The target was a bacterial Immunity 22 family protein: MAMEVSHIWIGVFASSAFEDYFMEHYGDDEAPINRFAEEQGEVFYDHDWIEISYLDDSEASDIRSFVAEHSYSENYLDAVCERAVALRVDRINVFVIADKNEFDNPRSVTGTNYRLEYLGEFNCFT

The starting antibody Fv, numbered sequentially along each chain, was: VH: EVQLVESGGGLMRPGGSLKLSCAASGFTFSNYYMSWVRQTPEKRLEWVAYISWMGSYIYYADTEKGRFTISRDNAKNTLYLQLSSLKIEDTAMYYCVRERFDRKGRYYWGQGTSVTVSS VL: DIKMTQSPSSMYASLGERVTFTCKASQDIKGMLSWFQQRPGKSPKTLIYRTSRLADGVPSRFSGSGSGQDYSLTISSLEYEDMGVYFCLQKFKLPKTFGGGTKLELK

Modelled complex:
Amino acid sequence: MAMEVSHIWIGVFASSAFEDYFMEHYGDDEAPINRFAEEQGEVFYDHDWIEISYLDDSEASDIRSFVAEHSYSENYLDAVCERAVALRVDRINVFVIADKNEFDNPRSVTGTNYRLEYLGEFNCFT
Amino acid sequence: EVQLVESGGGLMRPGGSLKLSCAASGFTFSNYYMSWVRQTPEKRLEWVAYISWMGSYIYYADTEKGRFTISRDNAKNTLYLQLSSLKIEDTAMYYCVRERFDRKGRYYWGQGTSVTVSS
Amino acid sequence: DIKMTQSPSSMYASLGERVTFTCKASQDIKGMLSWFQQRPGKSPKTLIYRTSRLADGVPSRFSGSGSGQDYSLTISSLEYEDMGVYFCLQKFKLPKTFGGGTKLELK
Repeated sequence: MAMEVSHIWIGVFASSAFEDYFMEHYGDDEAPINRFAEEQGEVFYDHDWIEISYLDDSEASDIRSFVAEHSYSENYLDAVCERAVALRVDRINVFVIADKNEFDNPRSVTGTNYRLEYLGEFNCFT
Repeated sequence: EVQLVESGGGLMRPGGSLKLSCAASGFTFSNYYMSWVRQTPEKRLEWVAYISWMGSYIYYADTEKGRFTISRDNAKNTLYLQLSSLKIEDTAMYYCVRERFDRKGRYYWGQGTSVTVSS
Repeated sequence: DIKMTQSPSSMYASLGERVTFTCKASQDIKGMLSWFQQRPGKSPKTLIYRTSRLADGVPSRFSGSGSGQDYSLTISSLEYEDMGVYFCLQKFKLPKTFGGGTKLELK
């Protein structure tokens, strides 16, 4: 049984903030590829080792359904939903899951139009 | 199950216009970048354009600059490609693609819609 | 743009043979390289992502390796269903670019 460790974040973003924060821009090896990488203390992460999703305001969905569509979701779905309730994050609209090796010091961040809460490491069986 | 169904292709003369559509189902459409990829009669694959989750960021390949418009309607789960000023070299099978591999290698292509431009 | 050069452009091989295709990038692509298989009349299908990871449902006879600018795809023992065209794709920089393809035909 193979096991991978994943970092998970959940967030509440204004629709105007999501793409500016997460859109990846390559070309300058010394500049962070996006605001997310910068705020997590990284210049770069591998696009194929991360899932970044936004729930559009026009879509009817609950937190469980939104999170369940992501890789390994059976391994962390209940825990993520419990932590969202405990954090009083009633409506998340951003979910991020990344391989442990892509981020050394993951953290929660808050800006003018967004909050991104780091939930910790989760064991995912492959 | 994930499905991407393209439509709107056809036979056109040079200078004509077509609008391609891709109906998406089986997943939360707004979770994904979407793109168009085409395959020429010589079987070369060419990335045409992609559009971010909500459409704030759009990128076109240089050869299509100014003639093609990608758009999406998240409420209708539909991706579009407006082809204008068609040239013979635009003849290809046009595929709708759900972007970004997940960590299990899931990367979905539609079945394609054929565009033929000939005089 | 990052140019992807595949070799050979076509190949004949027998059932059970080990075959290897190569893909060379015009610059370092940091392992952001995928391999697709296209059978006649079908859409492309993922074989390998992230240089060496098999997509779900891909037989273990397929493997990928490489780093920097140089990447390869190996089929350890060729089967009839492996006929088709193989493409590499880099996702490191926009525009994303495909190699020209390697056509695999059975003897």

Every structure and outcome here reflects a prediction of the interface rather than a laboratory measurement.

The first trial paired light Met32Arg with light Ser34Asn and ranked far worse than the start. The arginine kept methionine's contact with target Phe44 and added a salt bridge to Asp46, while light position 34 still only grazed target Asp48. These contacts did not explain the loss.

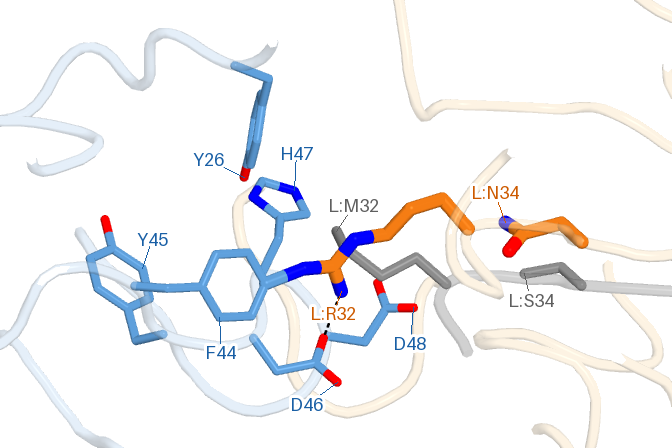
Light Met32Arg and Ser34Asn with target Phe44, Asp46 and Asp48, showing old side chains in gray, new ones in orange and target residues in blue. Only one of the repeated predictions is pictured each time, with dashes for its possible hydrogen bonds; the text follows the consensus of the predictions, so the two can differ.

With heavy Gly55Trp and light Arg53His, computed binding went down sharply. The tryptophan lost glycine's backbone hydrogen bond to target Glu19. The histidine stayed against target Trp49 but gave up the salt bridge to Glu4. Either lost polar contact could have mattered.

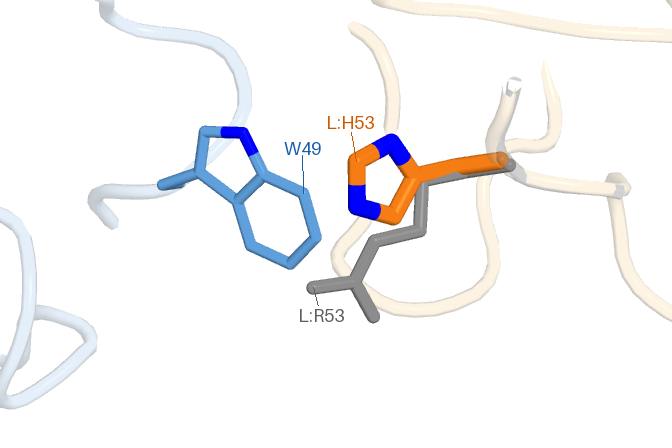
Light Arg53His beside target Trp49, with the old binder laid onto the new pose.

Heavy Tyr57Leu with heavy Arg106Tyr ranked far worse. Heavy Tyr57 had lain against target Glu19, Met23 and His25 and hydrogen-bonded to Asp20, whereas leucine reached only Met23. Heavy position 106 made no steady contact either way, so the shrunken CDR-H2 footprint seemed the likelier cause.

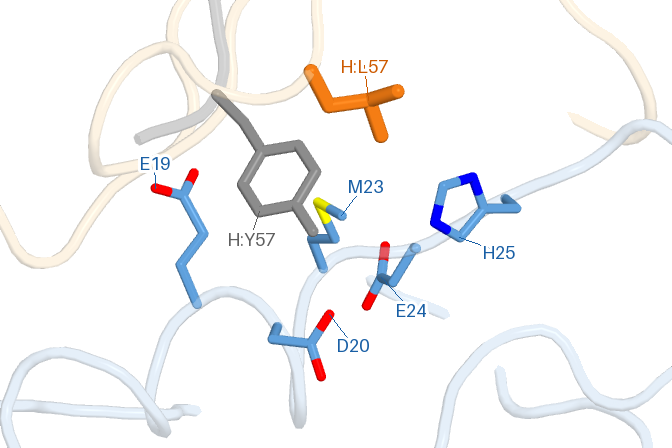
Heavy Tyr57Leu with target Glu19, Asp20, Met23 and His25.

The fourth trial combined heavy Asn31Gln, Met54Leu and Phe101Tyr with light Lys91Ser, and computed binding went down steeply. The glutamine gained a hydrogen bond to target Glu69, but the leucine lost target Ser15 and Phe18. Heavy position 101 moved from target Asp48 to His47, and the serine gave up lysine's salt bridge to Asp48. Withdrawing these partners from the aspartate may have contributed.

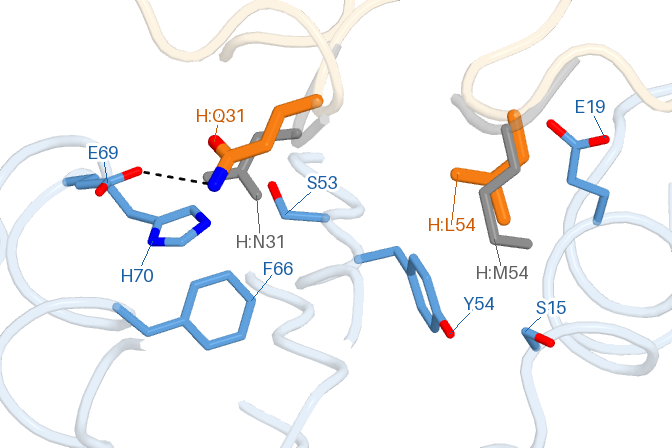
Heavy Met54Leu and Asn31Gln with target Glu19, Ser53, Tyr54 and Glu69.

Heavy Trp53Arg with heavy Arg103Lys ranked far worse. The tryptophan had covered target Phe18, Glu19 and Phe22, and the original arginine had hydrogen-bonded to target Ser6 and touched Trp49 and Ile97. The mutant could not be placed reliably, leaving no new contacts to interpret.

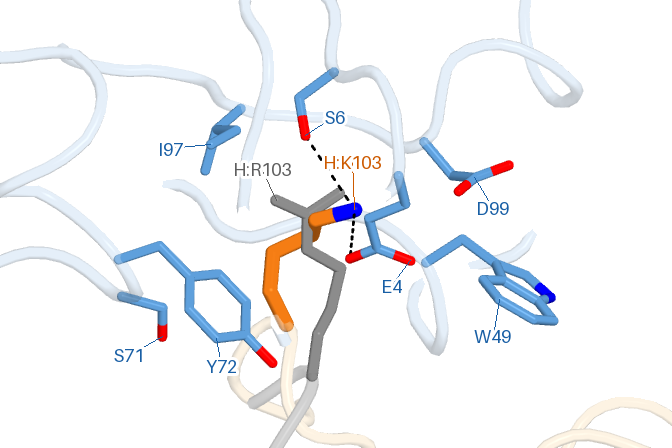
Heavy Arg103Lys with target Ser6, Trp49 and Ile97.

Computed binding, after heavy Ser30His and Tyr57Asp, went down. The histidine gained a hydrogen bond to the backbone of target Tyr54, but the aspartate only brushed the surface its predecessor had covered and lost the bond to target Asp20. Heavy Tyr50 also left target Met23. These losses apparently outweighed several gains elsewhere.

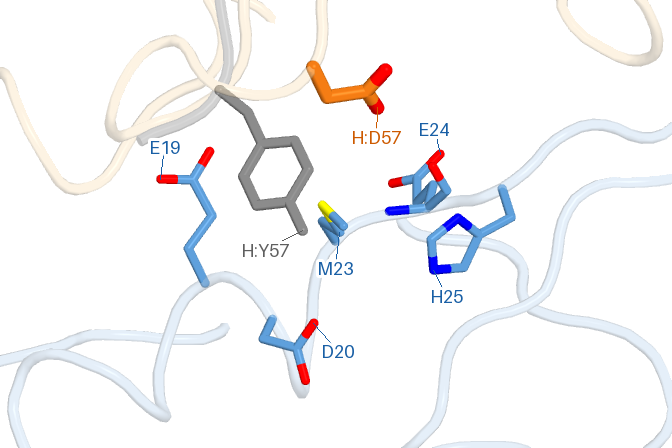
Heavy Tyr57Asp with target Glu19, Asp20, Met23 and Glu24.

The seventh trial, heavy Met54Gly with heavy Arg100His, ranked far worse. Glycine kept the backbone bond to target Glu19 but had no side chain to replace methionine's packing against Ser15, Phe18, Glu19 and Tyr54. Heavy position 100 made only glancing contacts before and after, which suggested that the lost packing mattered more.

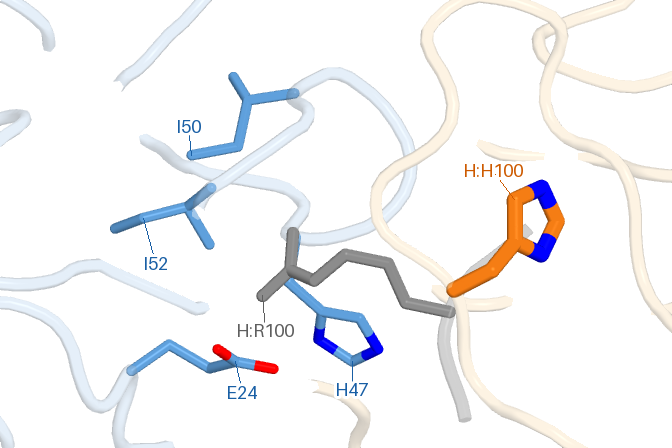
Heavy Arg100His with target His47, Ile50 and Ile52.

Heavy Arg103Tyr and light Lys93Ser left computed binding essentially unchanged. The tyrosine preserved arginine's contacts with target Ser6, Trp49 and Ile97 and added Ile50, Tyr72 and Asp99, while light position 93 remained peripheral. Another large hydrogen-bonding residue thus seemed acceptable at this CDR-H3 position, but the start remained the best design so far.

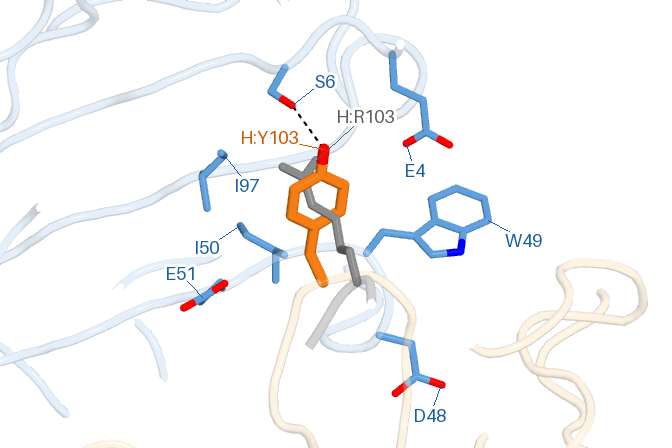
Heavy Arg103Tyr with target Ser6, Trp49, Ile50 and Ile97.

Heavy Trp53Leu, Arg100His and Arg103Ser, together with light Met32Tyr, ranked far worse. No dependable binding arrangement emerged. As in the fifth trial, heavy Trp53 and Arg103 had been replaced together, hinting that one or both helped anchor the antibody.

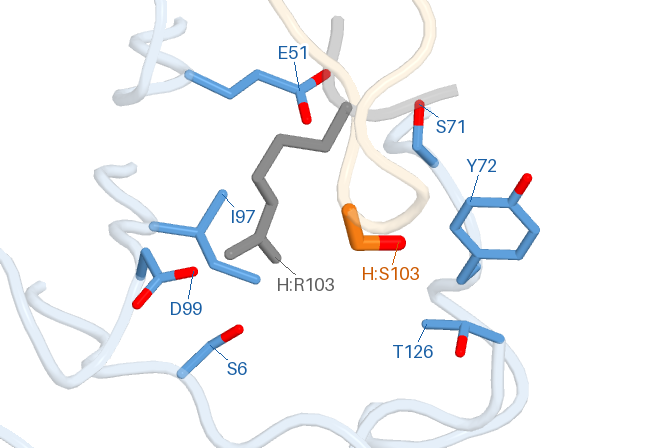
Heavy Arg103Ser with target Ser6, Tyr72, Ile97 and Asp99.

The tenth trial introduced heavy Ser56Lys and Tyr57Asp with light Met32Phe and Tyr49Ile, and computed binding went up. The lysine traded serine's side-chain bond to target Glu19 for packing against Glu19 and Met23 and a salt bridge to Asp20. It may thereby have replaced much of what heavy Tyr57 had done, making the aspartate, which touched only target Met23, tolerable this time. The phenylalanine spread from target Phe44 onto Ala31 and Pro32, and the framework isoleucine made a new contact with target Asp48. All four mutations were carried forward, their separate contributions unresolved.

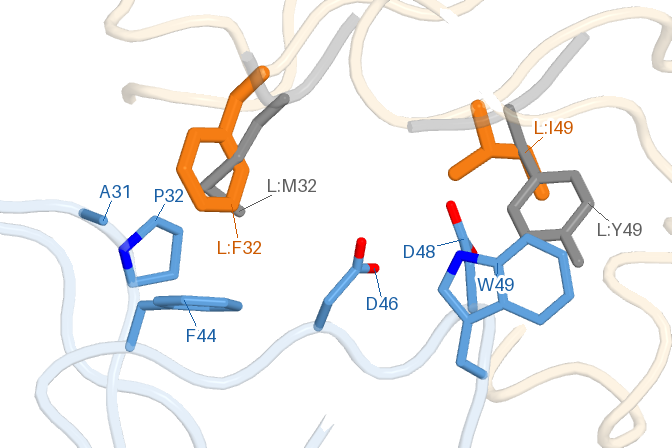
Light Met32Phe and Tyr49Ile with target Ala31, Pro32, Phe44 and Asp48, with the old binder laid onto the new pose.

On that background, heavy Trp53Ile with light Leu54Lys ranked far worse. Isoleucine retained target Phe18 but lost Glu19 and Phe22, and light position 54 stayed off the interface. A short branched side chain probably could not span this helical face as the indole had.

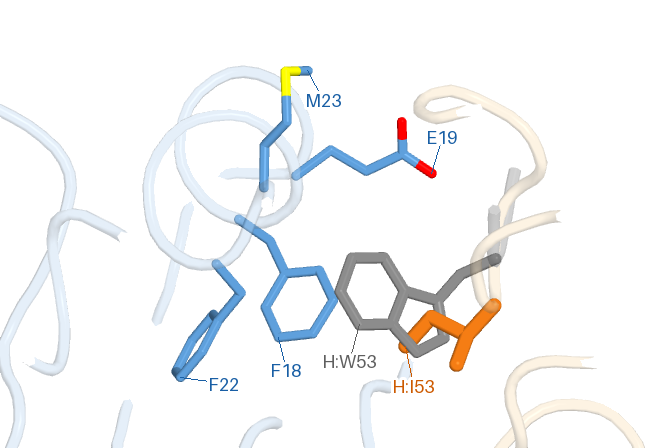
Heavy Trp53Ile with target Phe18, Glu19 and Phe22.

Heavy Ser52Gln and Lys104Leu sent computed binding far down. The leucine kept target Tyr72 and added Thr126, but the glutamine lost serine's hydrogen bond to target Glu19. Heavy Trp53 and Met54 also lost contacts with that glutamate, suggesting that the longer side chain disturbed the fit of CDR-H2.

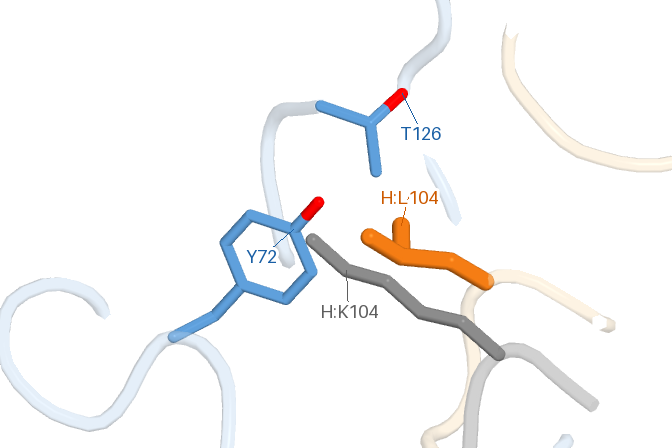
Heavy Lys104Leu with target Tyr72 and Thr126.

The thirteenth trial, heavy Gly55Ser with heavy Arg100Gly, ranked better. Heavy position 55 still only grazed target Glu19. The arginine had by now formed a salt bridge to target Glu24 and a hydrogen bond to His47, both of which glycine surrendered. In exchange, heavy Phe101 and Asp102 made main-chain hydrogen bonds with the backbones of target His47 and Ile50, respectively. Glycine may have let CDR-H3 settle closer, although it was not tested alone. Both mutations joined the best design so far.

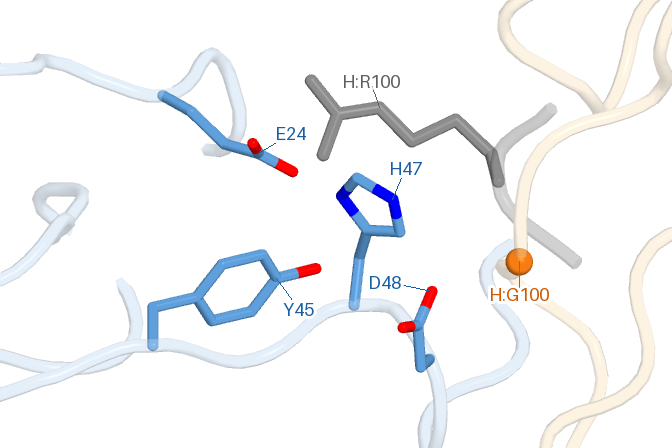
Heavy Arg100Gly with target Glu24, His47 and Asp48.

With heavy Met54Ser and Tyr107Gly plus light Ile49Tyr and Lys91Arg, computed binding went down markedly. The arginine kept salt bridges to target Asp46 and Asp48 and gained further contacts, and the serine hydrogen-bonded to target Glu19. However, methionine's packing vanished, heavy position 107 lost its hold on target Asp48, and light position 49 left target Trp49. The whole pose shifted, making the damage hard to assign.

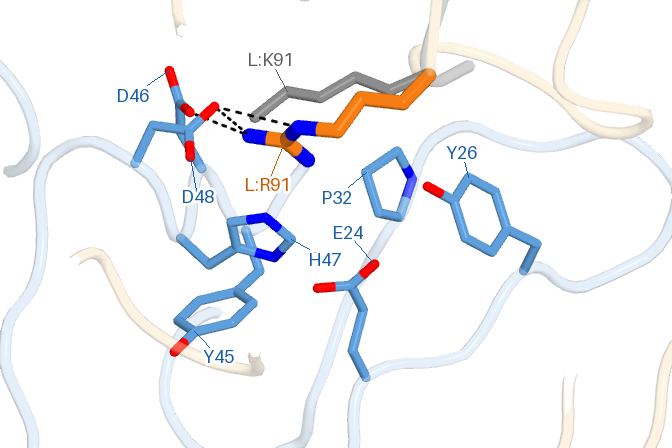
Light Lys91Arg with target Tyr26, Asp46, His47 and Asp48.

Heavy Phe101Met with light Ala55Thr ranked better. Methionine stayed against target His47, though without phenylalanine's backbone bond there or its contact with Ile52. Heavy Glu99 now rested against target His47, and the backbone bond to target Ile50 passed from heavy Asp102 to heavy Arg103. Light position 55 made no steady contact, so a rearranged CDR-H3 was a plausible but unproven explanation. Both mutations were kept.

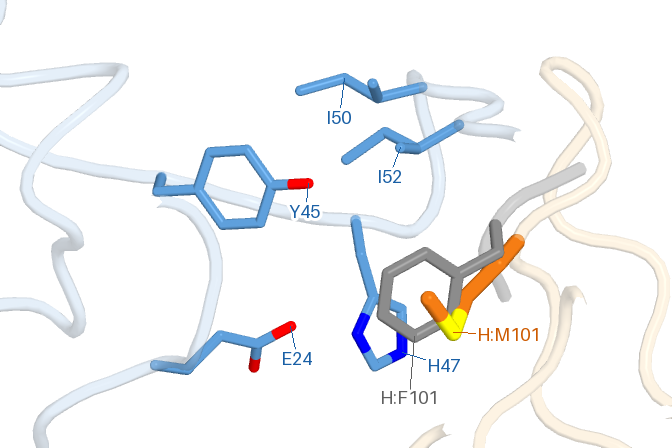
Heavy Phe101Met with target His47, Ile50 and Ile52.

In the sixteenth trial, heavy Trp53Thr and light Asp56Val drove computed binding far down. Where tryptophan had covered target Phe18, Glu19, Phe22 and Met23, threonine scarcely reached the first two. The valine gave up only a faint contact with target Tyr72, so the missing aromatic surface again seemed the likelier cause.

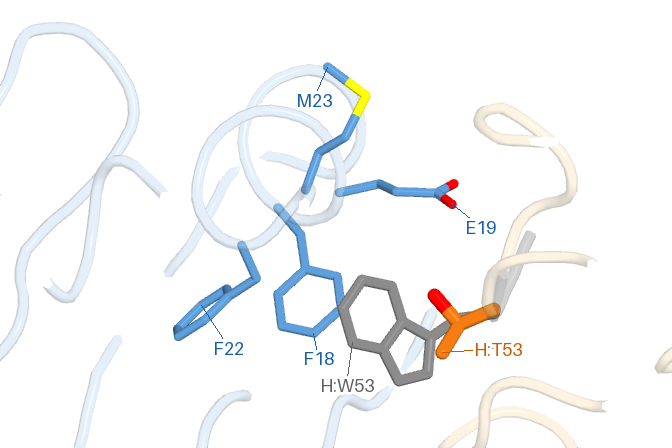
Heavy Trp53Thr with target Phe18, Glu19, Phe22 and Met23.

Heavy Gly100Ser with light Leu94Ile ranked far worse. Isoleucine met target Tyr26 as leucine had, and serine gained a hydrogen bond to target Asp48. Yet heavy Glu99 lost its packing against target His47, and heavy Arg103 its backbone bond to target Ile50. Even a small side chain may have upset this loop conformation.

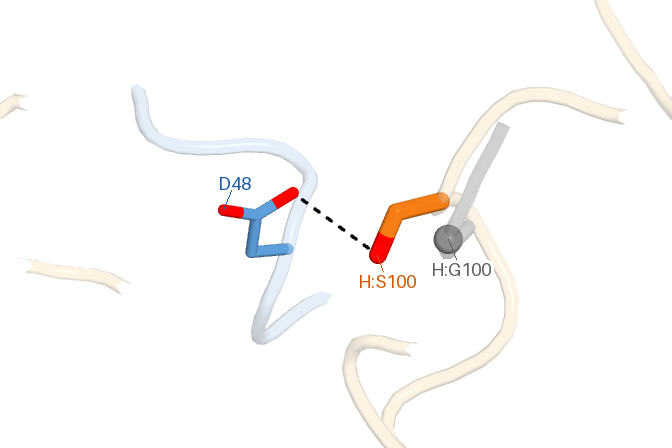
Heavy Gly100Ser beside target Asp48.

The overall best design came from the fifteenth trial and ranked far better than the start, with a confidently predicted interface. It carried heavy Gly55Ser, Ser56Lys, Tyr57Asp, Arg100Gly and Phe101Met, and light Met32Phe, Tyr49Ile and Ala55Thr.

Its sequence was: VH: EVQLVESGGGLMRPGGSLKLSCAASGFTFSNYYMSWVRQTPEKRLEWVAYISWMSKDIYYADTEKGRFTISRDNAKNTLYLQLSSLKIEDTAMYYCVREGMDRKGRYYWGQGTSVTVSS VL: DIKMTQSPSSMYASLGERVTFTCKASQDIKGFLSWFQQRPGKSPKTLIIRTSRLTDGVPSRFSGSGSGQDYSLTISSLEYEDMGVYFCLQKFKLPKTFGGGTKLELK

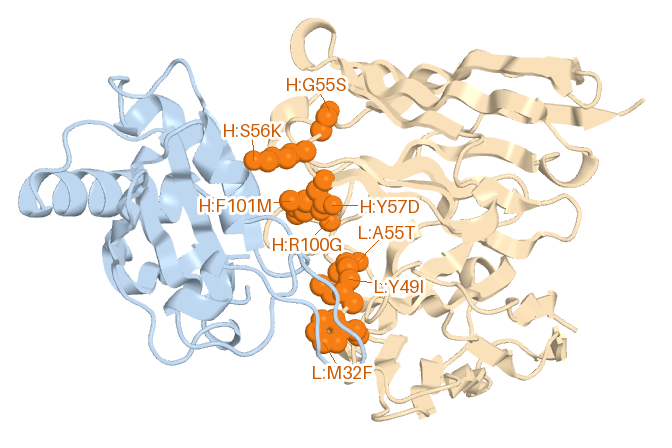
The final complex, with the target in pale blue, the binder in pale orange and side chains that differ from the start as orange spheres.

Although mutations were always tested in groups, the predictions favored a recognizable pattern. Along the target surface from Phe18 to Met23, they preferred a broad aromatic at heavy 53, methionine at heavy 54, a small hydrogen-bond donor at heavy 52 for target Glu19, and lysine at heavy 56 for target Asp20. In CDR-H3 they favored glycine at heavy 100, a flexible hydrophobic residue at heavy 101 and a large hydrogen-bonding one at heavy 103, with heavy Tyr107 holding target Asp48. Light Phe32 suited the nonpolar patch at target Ala31, Pro32 and Phe44, while light Arg50, Arg53 and Lys91 supplied positive charge for target Asp46, Glu102, Glu4 and Asp48. The predictions argued against shrinking heavy 53 or 54, enlarging heavy Ser52 or Gly100, and removing those light-chain charges. An added hydrogen bond or salt bridge was no guarantee of better computed binding, particularly when packing or backbone pairing was lost alongside it.